# Side-chain replacements in a nanobody against a helix-turn-helix regulator

The target is a helix-turn-helix transcriptional regulator from Bacillota.

Target sequence: MTASHRVGRILRRYRLEHHLSQEAMADLCEISTRHYCDLENGCTNPKLDTVERVFDALHLSFCLLDRPDFHWTEEEI

Starting nanobody, numbered sequentially along the chain: QVQLVESGGGSVQAGGSLRLSCAASGSIDYNYLPGWYRQAPGKQRELVAAITYSGRTHYADFVKGRFTISRDNAKNTVYLQMNSLKPEDTAVYYCKATKNSRDGSPPGEDYWGQGTQVTVSS

Every structure here is computed, and every effect comes from judging a modelled interface rather than from a measurement.

## N31Y

Would the nanobody's N31Y variant be expected to bind better or worse than the starting design?

Prediction: Worse. N31, in CDR1, has no consistent target contact. The tyrosine variant cannot be placed reliably, so contacts do not explain the loss. The starting design remains the current lead.

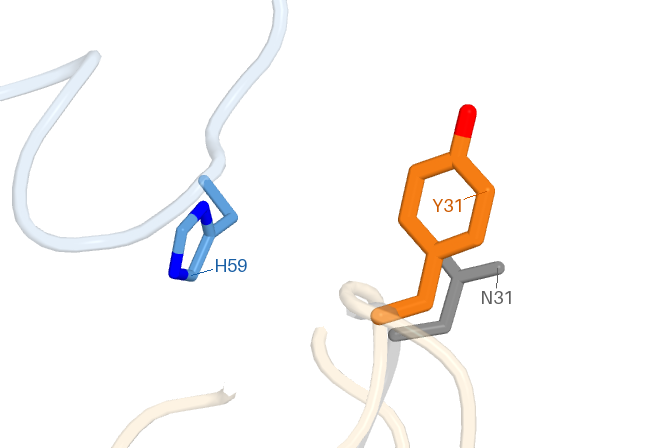
N31Y near the target's H59, with the old side chain gray, the new one orange and target residues blue. These views use one predicted model apiece and draw its polar contacts as dashes; a bond that most other predictions lack is treated as absent in the text.

## Y30F

Does Y30F lose predicted affinity?

Prediction: Yes, a great deal. Y30, in CDR1, rests against the target's H59, while the variant's binding geometry is uncertain. Phenylalanine lacks only the hydroxyl, which suggests that a polar group matters here.

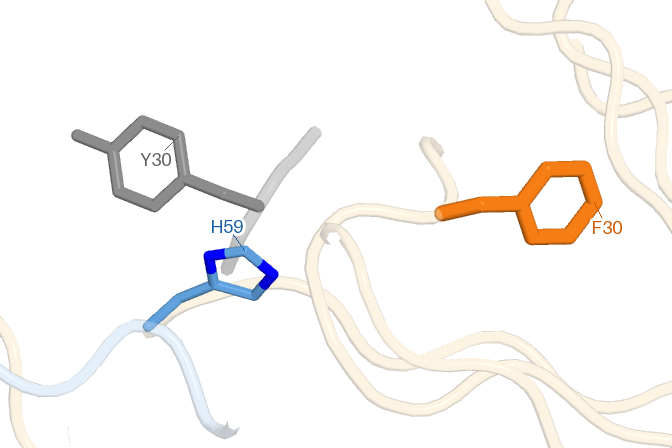
Y30F laid onto the earlier design's pose, beside the target's H59.

## R56S/R102G/G108D

Which way does predicted affinity move with R56S/R102G/G108D?

Prediction: Downward. R56, in CDR2, touches the target's A57 and forms a salt bridge with its E30. In CDR3, R102 grazes the target's S61 and L64, and G108's backbone hydrogen-bonds to its E17. Serine cannot keep the salt bridge, but with three replacements and no dependable model, the cause stays open.

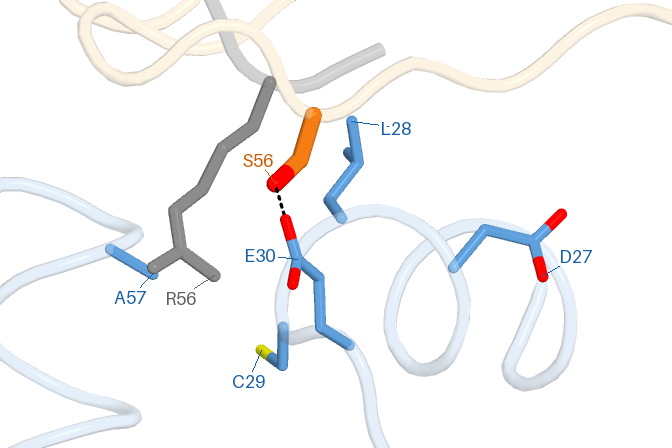
R56S near the target's D27, L28, E30 and A57.

## L33I/R56G/R102T

Is L33I/R56G/R102T expected to impair binding?

Prediction: Yes, binding is impaired. L33, in CDR1, nestles against the target's H18, L20 and L28. Isoleucine branches closer to the backbone, glycine removes the R56 salt bridge, and threonine shortens position 102. The variant's placement is unclear, and no single replacement can be blamed.

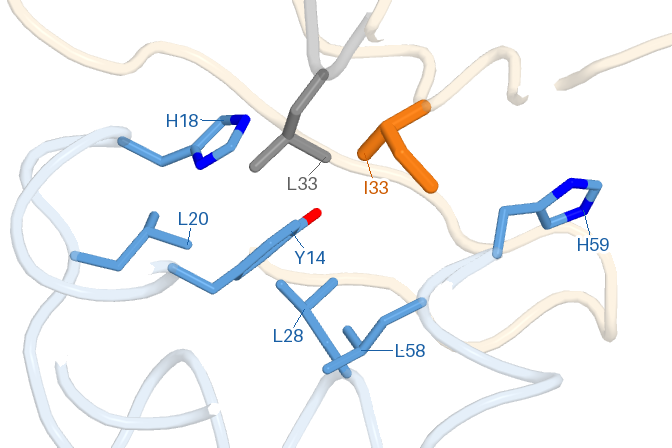
L33I among the target's Y14, H18, L20 and L28.

## Y30S/S54R/R102Y

Would Y30S/S54R/R102Y be expected to bind better or worse than the current lead?

Prediction: Better. S30 keeps a hydroxyl and touches the target's H59, adding a hydrogen bond to it. In CDR2, R54 trades serine's hydrogen bond to that histidine for packing and a salt bridge with the target's D56. Y102 lies against the target's R13, Y14, L60 and L64 and hydrogen-bonds to the backbone of I10 and Y14.

Elsewhere, the nanobody's T52 and R56 gain contacts, while its K96 and N100 lose some. The three replacements share the credit, and this design becomes the current lead.

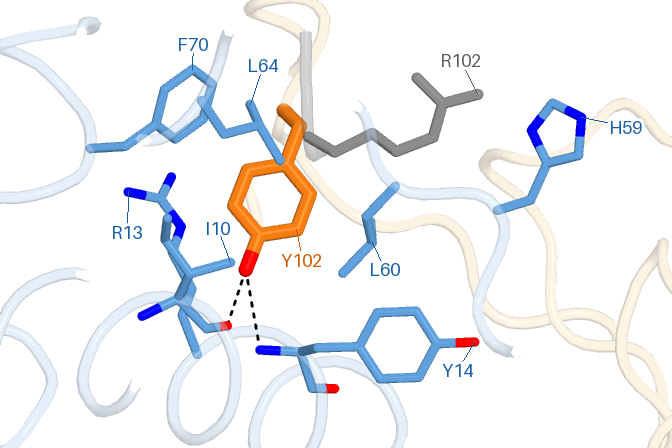
R102Y among the target's I10, R13, Y14, L60 and L64.

## Y102F

Does Y102F lose predicted affinity?

Prediction: No, it gains affinity. The tyrosine's hydrogen bonds to the target backbone go, but F102 keeps the ring's packing, extends it to the target's I10 and bonds through its own backbone to the target's R67. The nanobody's N100 also regains a hydrogen bond to the target's H18. This largely nonpolar pocket seems to prefer a plain ring, and F102 is carried forward.

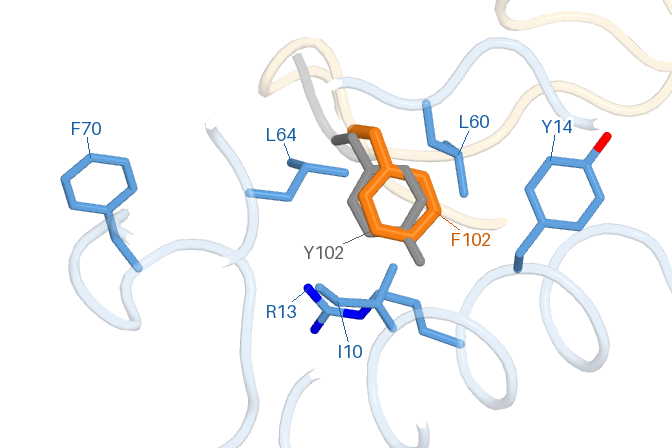
Y102F among the target's I10, R13, Y14, L60 and L64.

## N31S/K99N/S101R

Which way does predicted affinity move with N31S/K99N/S101R?

Prediction: Sharply downward. Positions 31 and 99 only brush the target before and after. In CDR3, S101 hydrogen-bonds to the target's E17 through both side chain and backbone, whereas R101 has only a backbone bond to the target's R13. The nanobody's N100 also loses its bond to the target's H18. This disrupted network is a plausible cause, though no replacement is isolated.

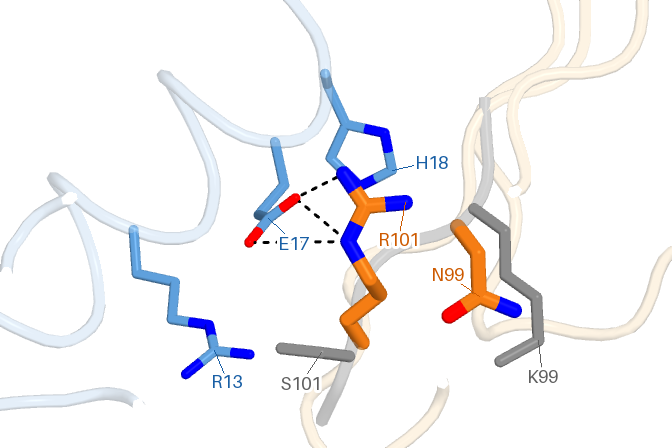
S101R and K99N near the target's R13, E17 and H18.

## L33G

Is L33G expected to impair binding?

Prediction: Yes, severely. Glycine has no side chain to offer the target's H18, L20 and L28. No trustworthy arrangement emerges, but the loss suggests that leucine is a hydrophobic anchor.

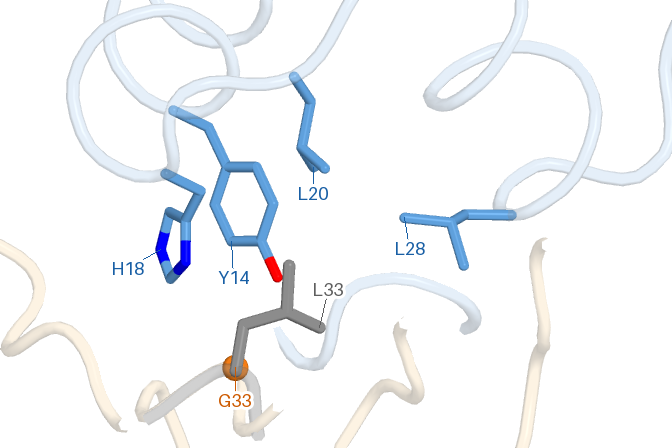
L33G near the target's Y14, H18, L20 and L28.

## L33F

Would L33F be expected to bind better or worse than the current lead?

Prediction: Far worse. Phenylalanine touches the same target residues as leucine, H18, L20 and L28, so the contacts alone give no explanation. Perhaps a large, flat ring fits poorly where a smaller aliphatic chain sits well.

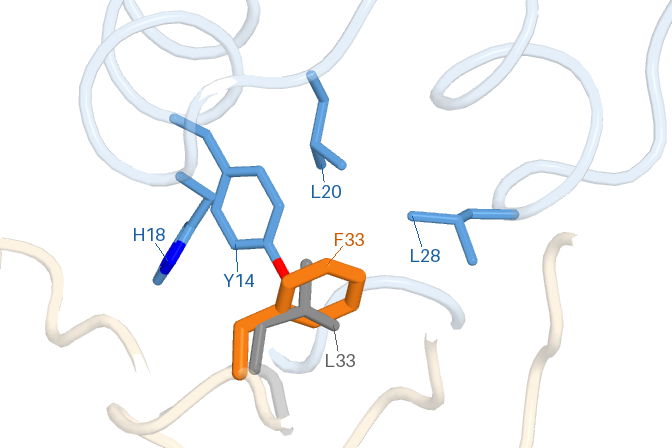
L33F against the target's H18, L20 and L28.

## D110H

Does D110H lose predicted affinity?

Prediction: No, affinity rises. D110, in CDR3, hydrogen-bonds to the target's H19, which H110 only skims. The nanobody's K96 takes up a bond to that residue, and its P107 meets the target's E76. The benefit may be indirect, with removal of the negative charge freeing the lysine. This design becomes the current lead.

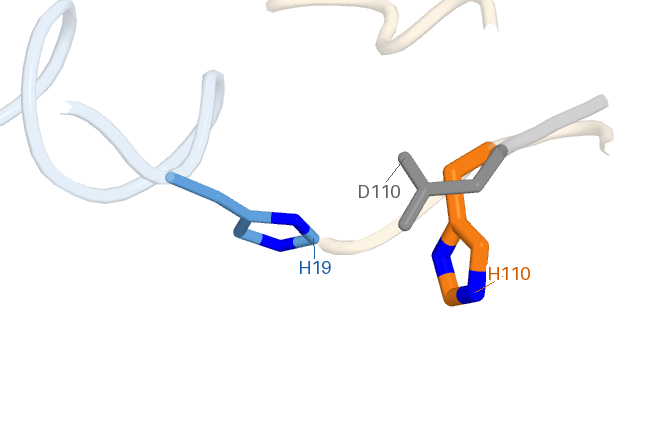
D110H beside the target's H19.

## R54M

Which way does predicted affinity move with R54M?

Prediction: It stays about level. Methionine keeps the packing on the target's H59 but gives up the salt bridge with its D56. That charge pair apparently adds little. The current lead keeps R54.

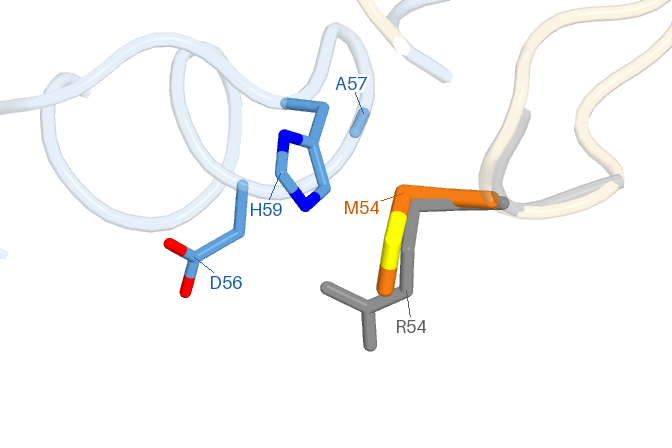
R54M near the target's D56, A57 and H59.

## L33Y

Is L33Y expected to impair binding?

Prediction: Yes, greatly. Tyrosine brings bulk and a hydroxyl to the spot where leucine meets the target's H18, L20 and L28, and the complex cannot be modelled with confidence. Together with glycine and phenylalanine, this points to a site selective for size and shape.

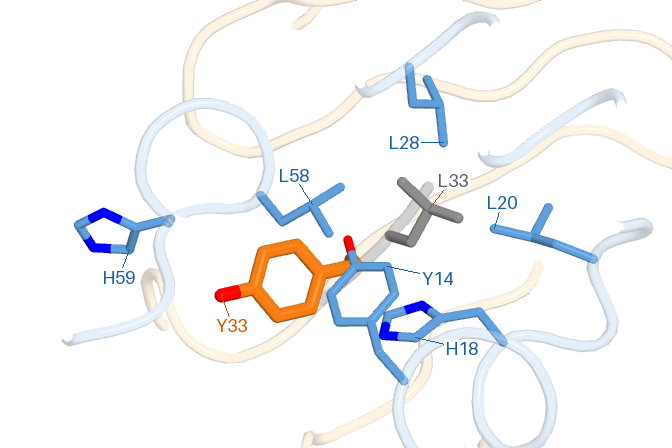
L33Y near the target's Y14, H18, L20 and L28.

## P107F

Would P107F be expected to bind better or worse than the current lead?

Prediction: Worse. P107, in CDR3, touches the target's E76, whereas F107 lies against its R13, L16 and E17. Meanwhile, the nanobody's T98 loses a hydrogen bond to the target's H18, and N100 shifts its packing from that histidine to the target's Y14. Proline's rigidity may help hold the loop in register.

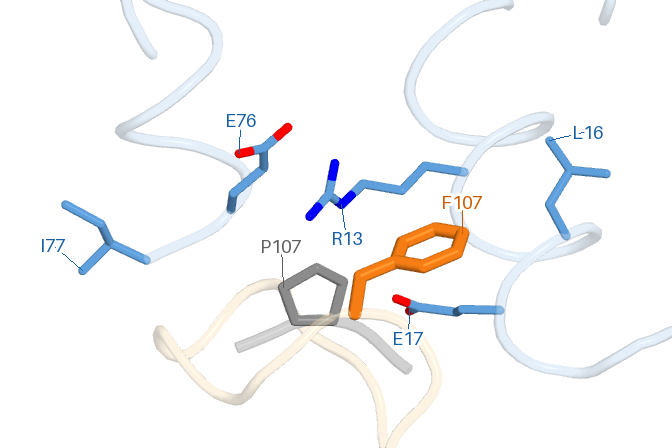
P107F near the target's R13, L16, E17 and E76.

## Y53G/H58D/H110Q

Does Y53G/H58D/H110Q lose predicted affinity?

Prediction: Yes, heavily. In CDR2, G53 gives up most of tyrosine's contact with the target's H59. D58 still touches the target's A24, D27 and L28, but swaps histidine's hydrogen bond to D27 for a close approach of two negative charges. Q110 gains a bond to the target's H19, while the nanobody's L33 loses the target's L28. Repulsion and lost packing are likely contributors, but their shares cannot be separated.

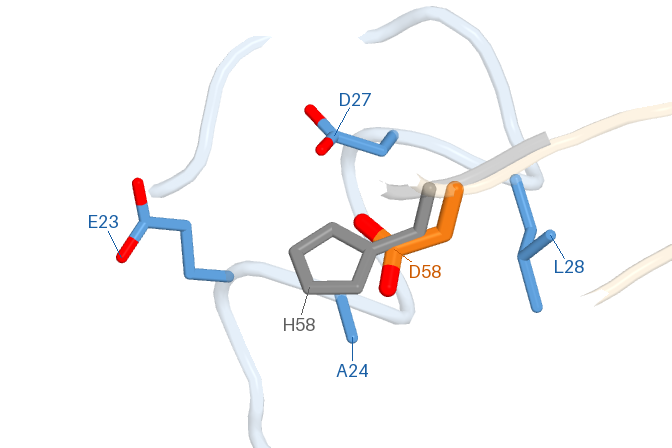
H58D near the target's E23, A24, D27 and L28.

## F102R

Which way does predicted affinity move with F102R?

Prediction: Steeply downward. Restoring the original arginine removes the ring that sits among the target's I10, R13, Y14, L60 and L64, and the variant's position is uncertain. A positive charge probably suits this greasy pocket poorly, especially with the target's R13 and R67 nearby.

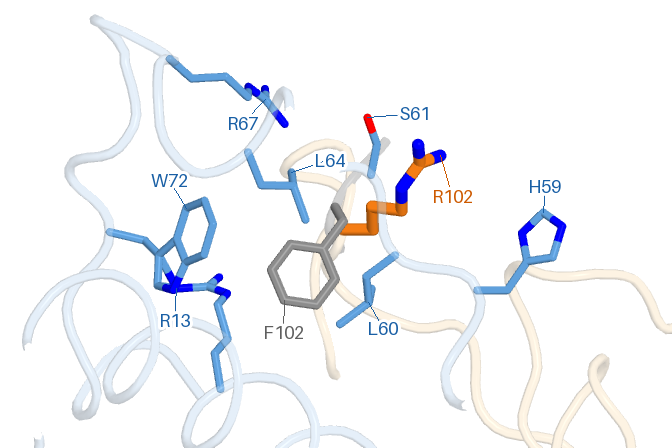
F102R laid onto the earlier design's pose, near the target's R13, L60, L64 and R67.

## T98P

Is T98P expected to impair binding?

Prediction: Yes, badly. T98, in CDR3, touches the target's H18 and H19 and hydrogen-bonds to H18 through both side chain and backbone. Proline, with neither a hydroxyl nor a backbone NH, keeps no lasting contact. The nanobody's K96 and N100 also lose their bonds to these histidines, suggesting that threonine supports the whole stretch.

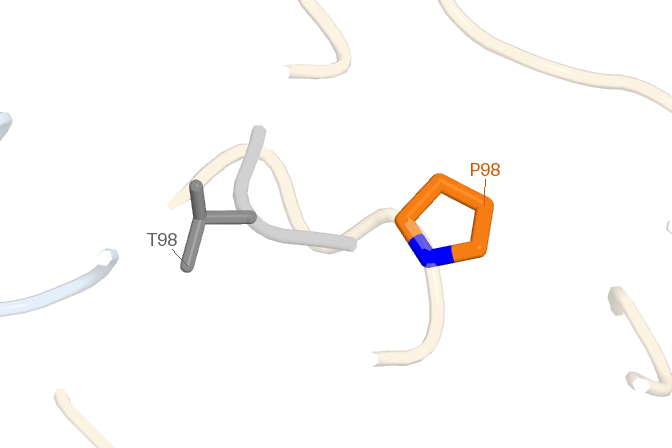
T98P with the old binder laid onto the new pose, where no target residue is close enough to be drawn.

## Y53F

Would Y53F be expected to bind better or worse than the current lead?

Prediction: Neither; about the same. Both rings rest on the target's H59, so this hydroxyl appears dispensable. The nanobody's P107 gains a contact with the target's I77 without evident benefit. The current lead keeps Y53.

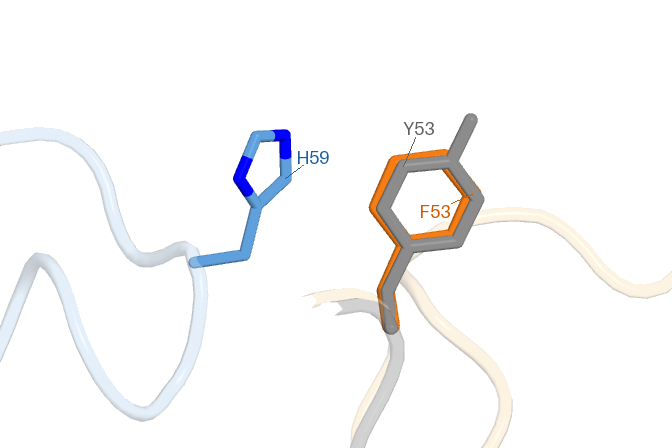
Y53F beside the target's H59.

## What this target wants from a binder

The best design carries Y30S/S54R/Y102F/D110H along the path above, with position 102 having begun as arginine. Its interface is modelled confidently, and it is predicted to bind far better than the starting nanobody.

Final sequence: QVQLVESGGGSVQAGGSLRLSCAASGSIDSNYLPGWYRQAPGKQRELVAAITYRGRTHYADFVKGRFTISRDNAKNTVYLQMNSLKPEDTAVYYCKATKNSFDGSPPGEHYWGQGTQVTVSS

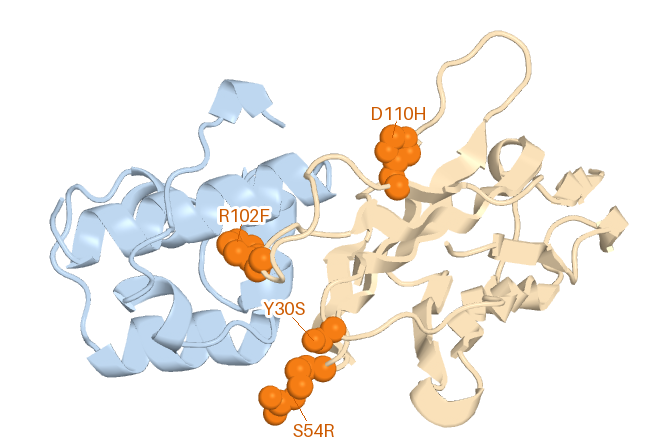
The final complex, with the target pale blue, the binder pale orange and side chains that differ from the start as orange spheres.

The predictions favor two hydrophobic anchors on the nanobody: phenylalanine at 102, among the target's I10, R13, Y14, L60 and L64, and leucine at 33, against its H18, L20 and L28. They also favor a polar CDR3 stretch, with K96, T98, N100 and S101 bonding to the target's E17, H18 and H19, alongside proline at 107 and histidine rather than aspartate at 110.

Around the target's H59, the nanobody appears to do well with a hydroxyl at 30, either ring tried at 53, and arginine or methionine at 54. Its R56 and H58 complement the target's acidic E30 and D27, though both are replaced only in combination with other changes.

The predictions disfavor glycine or an aromatic ring at nanobody position 33, arginine at 102, proline at 98, phenylalanine at 30 or 107 and, less certainly, a negative charge facing the target's D27.